Mutations in a minibinder against a THAP4-like heme-binding β-barrel protein

The starting design is a helical minibinder of 88 residues, modelled against a THAP4-like heme-binding β-barrel domain-containing protein from Actinomycetaceae.

Target sequence: MAIRLPENLVPENTPLAWMIDSWVGGGILEYENVDPAAYVHELRFDASDGGPYLKVTSKVWLANEPASIVDKEAPGQVTYDQLSKADLWMQHTGFVRVNPEGAKREDGSVELEAMLASPVGVSHAWVGLINGPRLQMVTDSVMRSGSGAQIDAAKVMAGSVASDLFYAVDMAAFGAELRSYMAGRLSRTFDGSVDPA

Starting binder: GLSPLDALLADPERSADKARLDSLYEQYENADDDDADAVVAQIADLFYDIAARGRRGYKAPLTEAEREAGRALFREYSEKHGLRFYFR

Here is the predicted structure of the unmutated complex.
Amino acid sequence: MAIRLPENLVPENTPLAWMIDSWVGGGILEYENVDPAAYVHELRFDASDGGPYLKVTSKVWLANEPASIVDKEAPGQVTYDQLSKADLWMQHTGFVRVNPEGAKREDGSVELEAMLASPVGVSHAWVGLINGPRLQMVTDSVMRSGSGAQIDAAKVMAGSVASDLFYAVDMAAFGAELRSYMAGRLSRTFDGSVDPA
Amino acid sequence: GLSPLDALLADPERSADKARLDSLYEQYENADDDDADAVVAQIADLFYDIAARGRRGYKAPLTEAEREAGRALFREYSEKHGLRFYFR
Repeated sequence: MAIRLPENLVPENTPLAWMIDSWVGGGILEYENVDPAAYVHELRFDASDGGPYLKVTSKVWLANEPASIVDKEAPGQVTYDQLSKADLWMQHTGFVRVNPEGAKREDGSVELEAMLASPVGVSHAWVGLINGPRLQMVTDSVMRSGSGAQIDAAKVMAGSVASDLFYAVDMAAFGAELRSYMAGRLSRTFDGSVDPA
Repeated sequence: GLSPLDALLADPERSADKARLDSLYEQYENADDDDADAVVAQIADLFYDIAARGRRGYKAPLTEAEREAGRALFREYSEKHGLRFYFR
């Protein structure tokens, strides 16, 4: 198989290379005092700067359709095409990188760190591990403005298979303990665009 | 105490989830075309099971009045912070 690497891929980004694309799909979110709701998710990892990091943009909308529409066995692209965007629910932007000071781990996993900000006055530093197409991330610290939303912590388990990305997110927010929040499935778009031409 | 990464690695439920996912990836790599879709379906089940399990340990039965009071508090907090959470 001939693989064409991005022109701006630096060696430090090799463990992250499979992530570089736009990903579209959806899932179900549910939380303390929040009824299950379907959502649309657009996620992008961008290496075009040529630095030892990826830019991250993540947007989640509530869907107009009920949560029962979401079929966990459907590819992310199918779910994305079946759902329509209602209100913007949350978004994040920032950077992920291989930890430049991370020690080599015996199981072959690579340490990651990320810095992600949201428009509701809160940012989080993340740490994690990636091994091939599988990763886990957990929040290390939080910075909030005086009016920032009380989103205290989160953790993510994710894996990519068959050009789809599966993930489960736990969150501690608004006085609730760390508990399940989102489960989703996204498909790689293969062109870096969230709007197919 | 433990760093956040060490705490994540020490969590026995998450370690079991990782081991299950690793096993499913190995099965996928060894699957022929006919079996590969079934393995992807099992990976989908795993991620939904992770989400479902995360709810069971904290949930208690609530009266409708308690649910409405919770929704009112979350609505007030969400409006203060510009969030669009759905509450019940």

The binder lies mostly across the barrel's strands. Helix 1 sets L5, L8 and L9 near target L129 and V138, while helix 2 runs past target R134, K155 and M157. Helix 3 covers target V161 and F166, and helix 4 and the tail reach target F174 and W89.

All structures and effects on binding are computed, not measured. Each variant is made from and compared with the reference, the best design so far, and all mutations are in the binder.

1. R88K gives a predicted gain and becomes the reference. The terminal arginine has no steady partner, and the lysine only grazes target D87. Elsewhere, binder G54 gains a backbone hydrogen bond with target S180, and binder R67 a salt bridge with target D35. Any benefit therefore seems indirect.

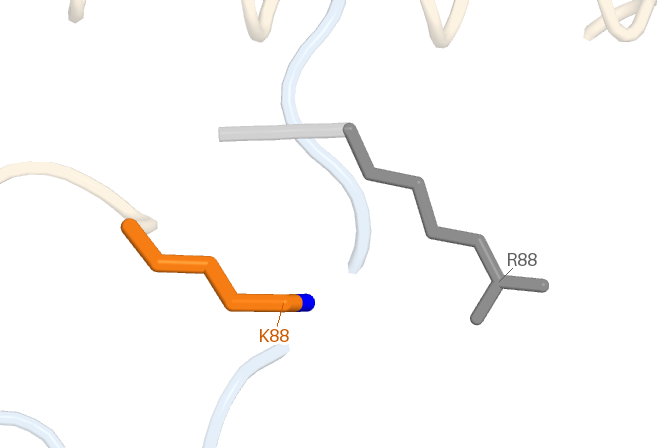
R88K, with the old side chain in gray and the new in orange; target residues, blue in other close-ups, are too distant to be drawn. Throughout, dashed lines are the polar contacts of just the one model drawn; the text counts only contacts that most of the models share.

2. F74Y/F85Y is strongly disfavored by the calculation. In the reference, F74 of helix 4 rests against target V34, W89 and F174, and F85 in the tail also meets that tryptophan. The variant cannot be placed reliably. Hydroxyls may be costly to bury in this nonpolar patch, though neither mutation is tested alone.

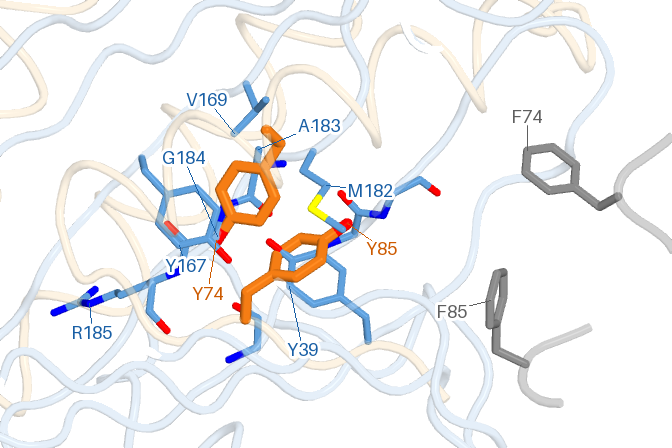
F74Y/F85Y overlaid on the reference pose, with target residues including I28, Y167 and M182.

3. Y77F is predicted to impair binding severely. The helix 4 tyrosine lies against target A149 and F174, and without its hydroxyl no dependable binding mode emerges. Y77 shows no hydrogen bond to the target in the reference, so the contacts do not explain the loss.

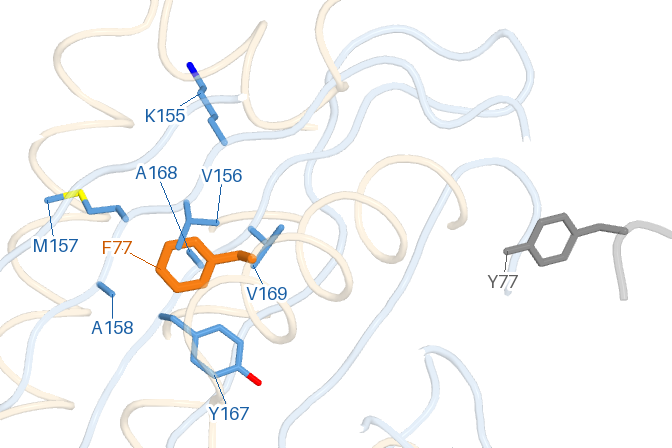
Y77F superimposed on the reference pose, with target residues including K155, M157 and Y167.

4. K18E underperforms in silico. The helix 2 lysine only brushes the target, whereas glutamate forms a salt bridge with target R134 and a hydrogen bond with target Q136. However, binder R14 also engages that glutamine and loses its salt bridge to target D170, while binder L8 loses touch with target Q136. The new bonds may cost more in neighboring contacts than they return.

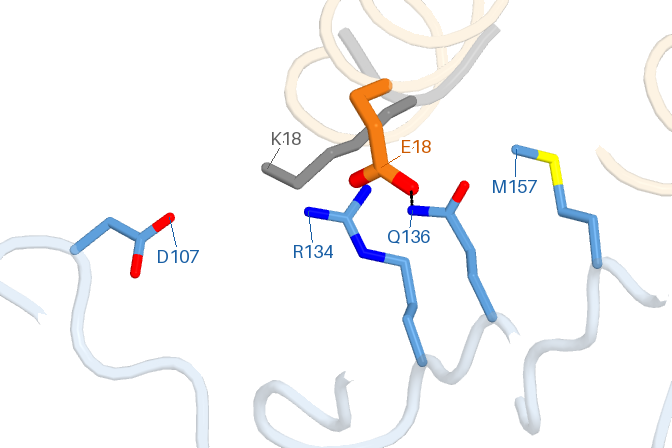
K18E beside target D107, R134, Q136 and M157.

5. R71H brings a large predicted loss. R71 on helix 4 pairs with target D35, and the variant's placement is uncertain. Histidine, shorter and mostly neutral, probably cannot sustain that salt bridge.

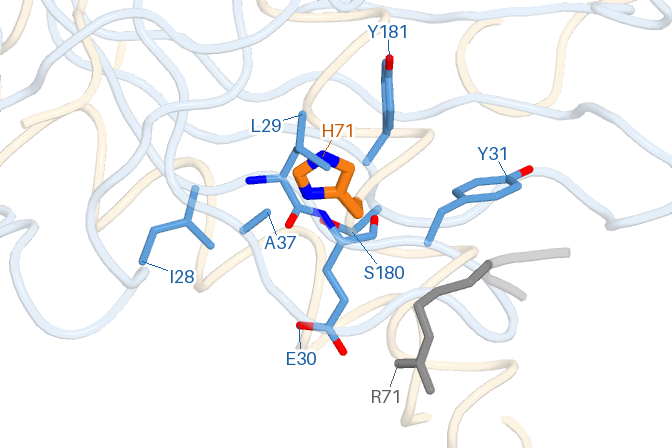
R71H laid onto the reference pose, with target residues including E30, Y31 and A37.

6. Y77F/H81F leaves predicted binding about unchanged and is not kept. F77 settles against target W89, M90 and F174, the last of which binder F74 no longer contacts. F81 retains the histidine's packing with target V120, G148 and A149 but lacks its hydrogen bond to the target S147 backbone. H81F appears to offset the harm of Y77F alone, so the Y77 hydroxyl is not always needed.

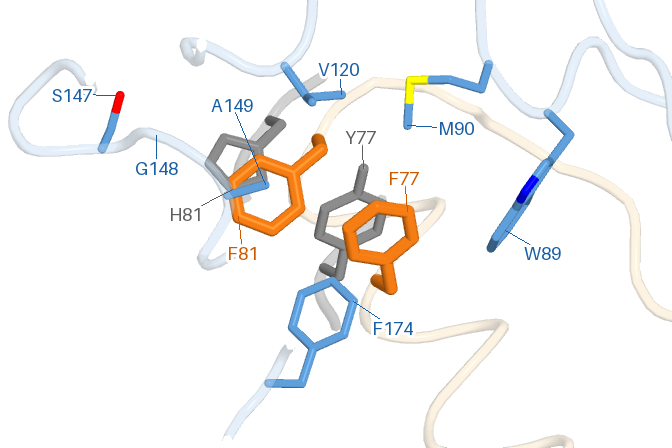
Y77F/H81F among target W89, M90, V120, S147, G148, A149 and F174.

7. D22Q is expected to reduce affinity sharply. The helix 2 aspartate forms a salt bridge with target R134, and the glutamine variant yields no trustworthy complex. Both charge and length change, so the loss cannot be assigned to charge alone.

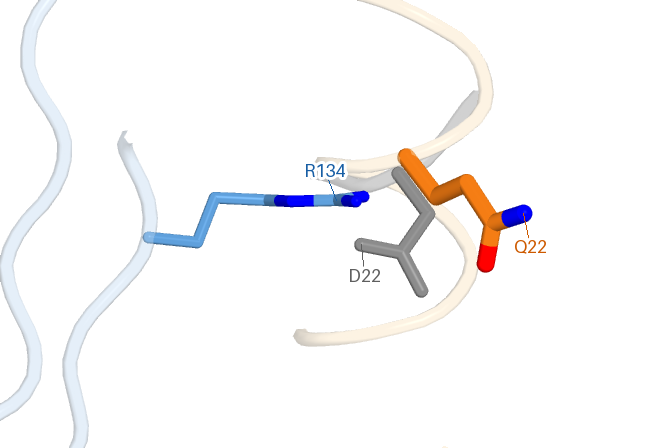
D22Q next to target R134.

8. R55E/Y58N is disfavored by the calculation. Reversing the charge at position 55 on helix 3 trades a salt bridge with target E30 for one with target R179. In the following loop, N58 gives up the tyrosine's contacts with target E30, Y31, R179 and S180, and the backbone bond from binder G54 also disappears. The lost ring is a plausible cause, but it is not isolated.

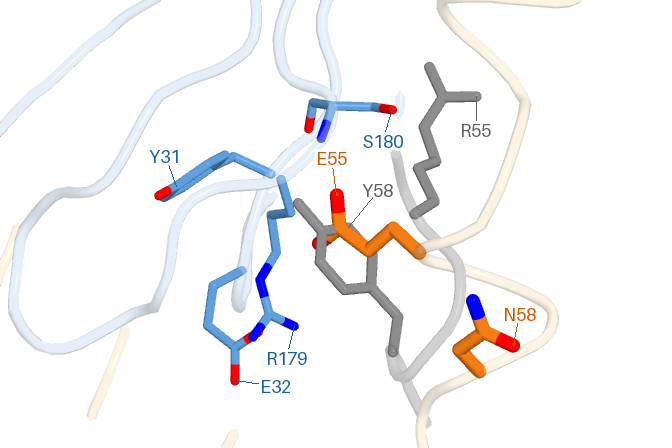
R55E/Y58N, with the old binder overlaid on the new pose, near target Y31, E32, R179 and S180.

9. L8M/Y25F produces a predicted loss. M8 on helix 1 touches target Q136 and V138, as leucine does. F25 on helix 2 keeps target P133 and R134 and adds target G159, S160 and V161. These contacts offer no clear explanation, and either mutation could be responsible.

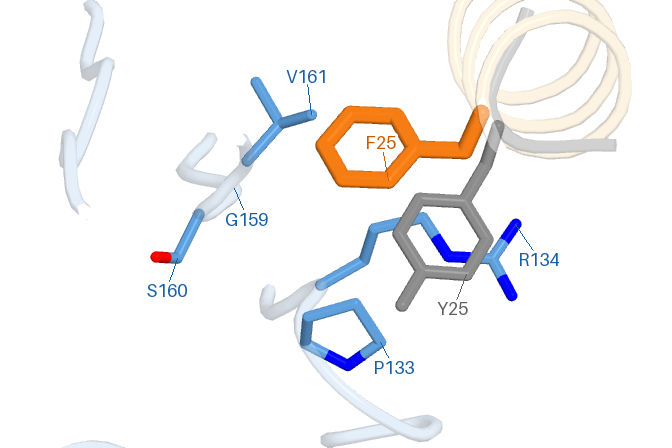
Y25F with target P133, R134, G159, S160 and V161.

10. A51L is predicted to improve binding and is carried forward. The helix 3 alanine offers only a backbone hydrogen bond to target S180, whereas leucine spreads over target I28, E30 and S180 through A183. Binder F47 and Y48 also gain packing, with target A168 and A183 respectively. The larger nonpolar side chain likely fills unused space over the strands, outweighing the loss of binder G54's backbone bond.

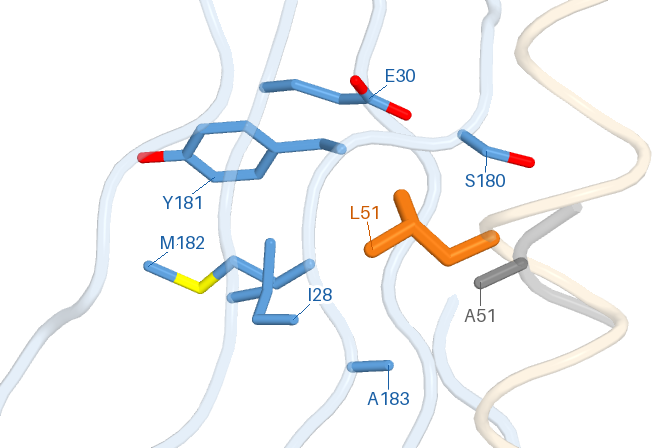
A51L with target I28, E30 and S180 through A183.

11. Y28M/F47V underperforms badly in silico. In the reference, Y28 of helix 2 touches target V161, and F47 of helix 3 spans target M157, A158 and F166 through A168. The variant has no reliable docking arrangement. Valine is probably too small to replace that ring and is less suited to a helix, although Y28M may contribute.

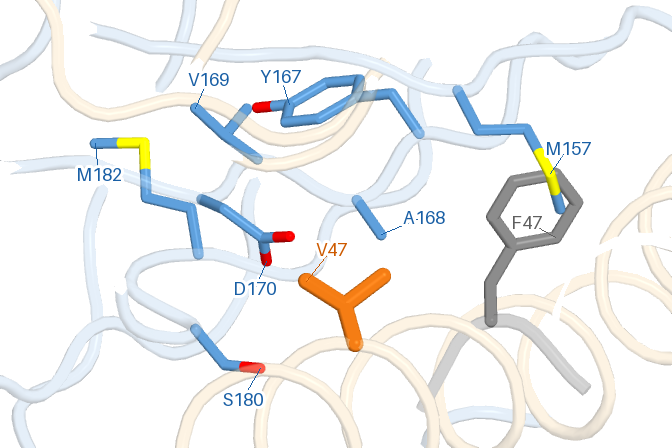
F47V overlaid on the reference pose, with target residues including M157, Y167 and A168.

12. R14W is favored by the calculation and joins the reference. The helix 2 arginine pairs with target D170 but sits close to the like charge of target K155. Tryptophan lies along target K155, V156 and M157 and hydrogen-bonds to target Q136. Broad ring packing and relief from repulsion seem to be worth more than the salt bridge.

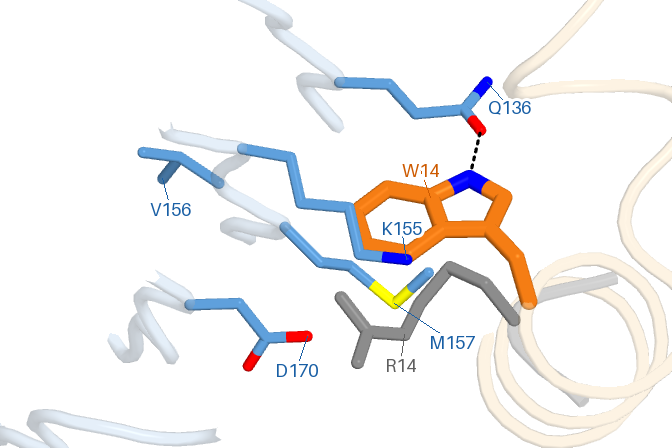
R14W with target Q136, K155, V156, M157 and D170.

13. K18M is predicted to impair binding. Methionine removes a positive charge near target R134, keeps contact with target Q136 and adds target M157. Binder Y58 and R84 gain polar contacts too. These changes look helpful, which leaves the outcome unexplained.

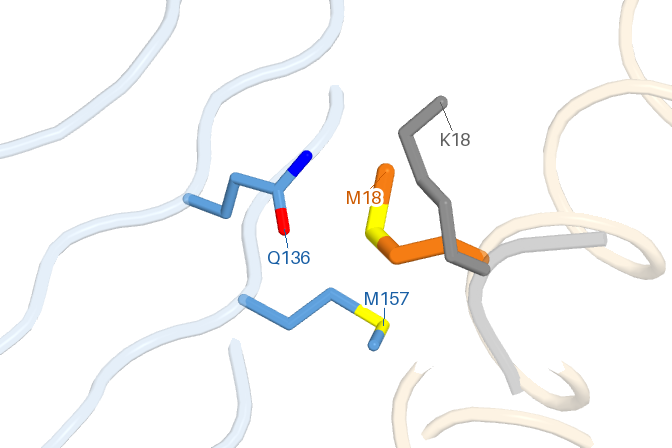
K18M beside target Q136 and M157.

14. S78M makes little difference in silico, so the reference stands. Serine on helix 4 has no lasting target contact. Methionine reaches target W89, while binder H81 loses target G148, and the two changes may cancel.

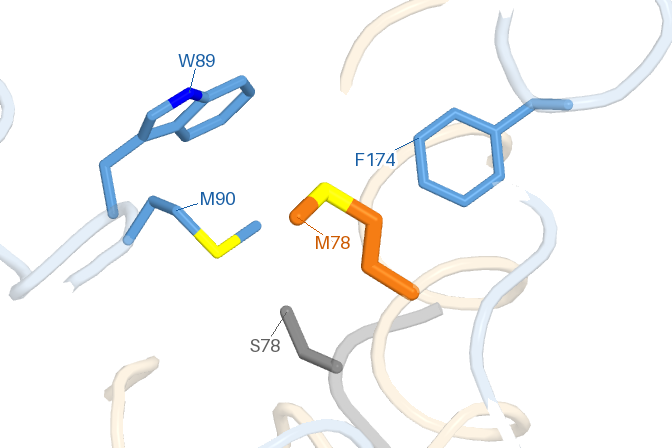
S78M near target W89, M90 and F174.

15. With Y25L, the predicted loss is large. In this reference the tyrosine contacts target P133, R134 and G159 through V161, and hydrogen-bonds to the target S160 backbone. The leucine variant finds no convincing fit, perhaps because a shorter, branched side chain supplies neither the flat ring nor its polar tip.

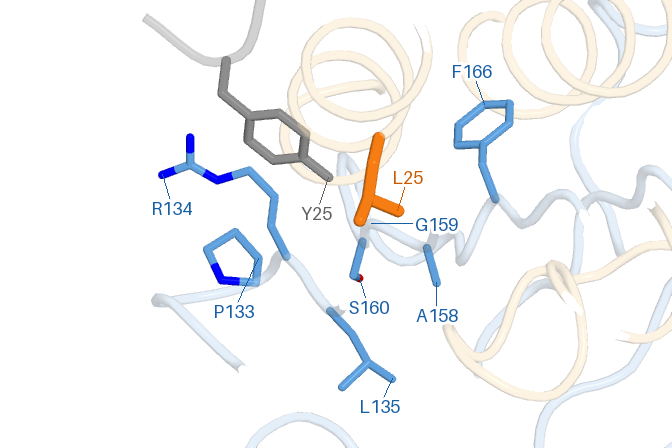
Y25L laid onto the reference pose, with target residues including P133, R134, G159 and S160.

16. R55Q is about neutral in the calculation and is not adopted. Glutamine stays against target E30 without the salt bridge and forms hydrogen bonds to target R179 and S180. These apparently compensate, suggesting that position 55 need not be charged.

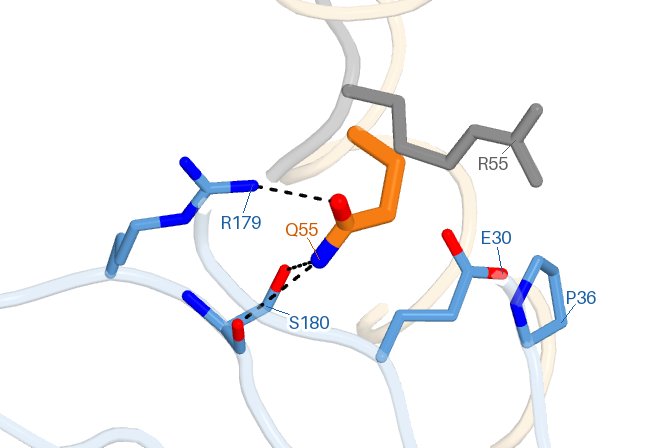
R55Q with target E30, P36, R179 and S180.

17. G54N has essentially no effect on predicted affinity, and glycine stays. This helix 3 position scarcely reaches target R179 and S180 in the reference. Asparagine contacts both and bonds to the serine's backbone, but binder H81 loses target V120, possibly offsetting the addition.

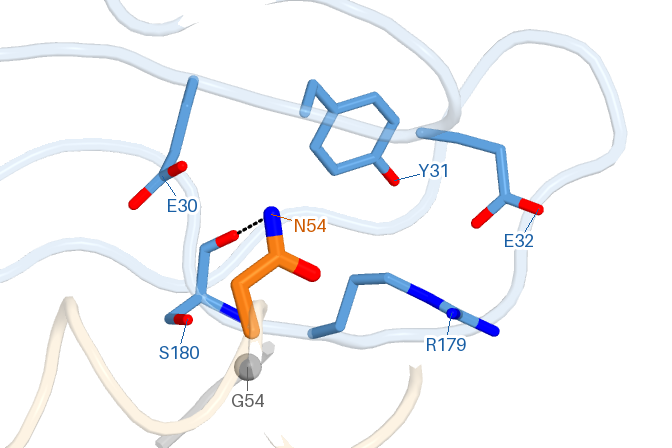
G54N near target E30, Y31, E32, R179 and S180.

18. L21Q/D22N outperforms the reference in silico and replaces it. On helix 2, Q21 preserves leucine's packing with target R134 and M157 and adds a hydrogen bond to the target A158 backbone. N22 holds target R134 through a hydrogen bond instead of a salt bridge, and binder Y25 gains a bond to the target G159 backbone. Set beside D22Q, this suggests that length may matter more than charge at position 22, though neither mutation can be credited alone.

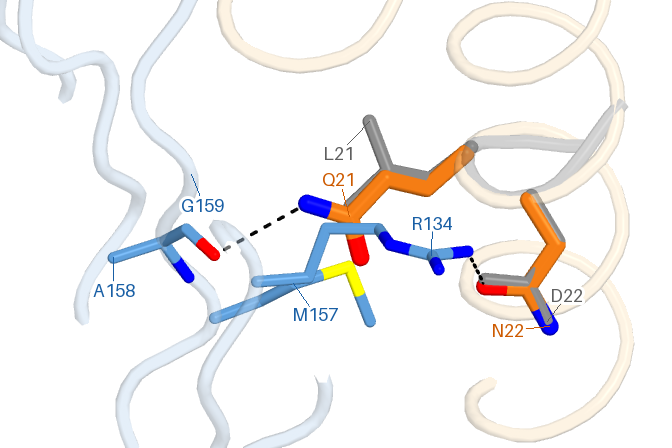
L21Q/D22N with target R134, M157, A158 and G159.

The best design is R14W/L21Q/D22N/A51L/R88K, which has a confidently modelled interface and a large predicted gain over the start.

Final binder: GLSPLDALLADPEWSADKARQNSLYEQYENADDDDADAVVAQIADLFYDILARGRRGYKAPLTEAEREAGRALFREYSEKHGLRFYFK

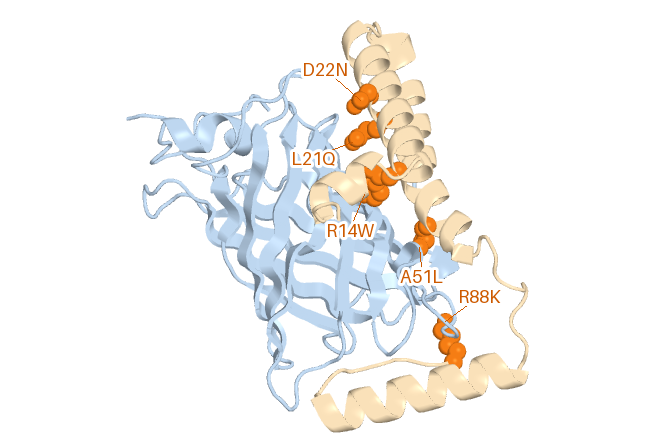
The final complex, with the target in pale blue, the binder in pale orange and side chains that differ from the start as orange spheres.

Against this target, the predictions favor substantial side chains laid over the barrel's strands. Binder W14 covers target K155 through M157, binder F47 sits by target F166 through A168, and binder L51 reaches target I28 and A183. Beside this packing, they favor neutral hydrogen-bonding groups: binder Q21 and Y25 to the target backbone at A158 through S160, and binder N22, tested together with Q21, to target R134. On helix 4, they favor keeping aromatic residues at 74 and 77 near target F174, and arginines at 67 and 71 near target D35.

Binder positions 54, 55 and 78 accept the single mutations tried without predicted benefit, while lysine at 88 is favored despite little direct contact. The calculations argue against leucine at 25, glutamine at 22, histidine at 71, glutamate or methionine at 18, and Y77F on its own. They also disfavor the pairs that add hydroxyls at 74 and 85 or remove rings at 28, 47 or 58. An extra contact or salt bridge does not by itself mean better predicted binding.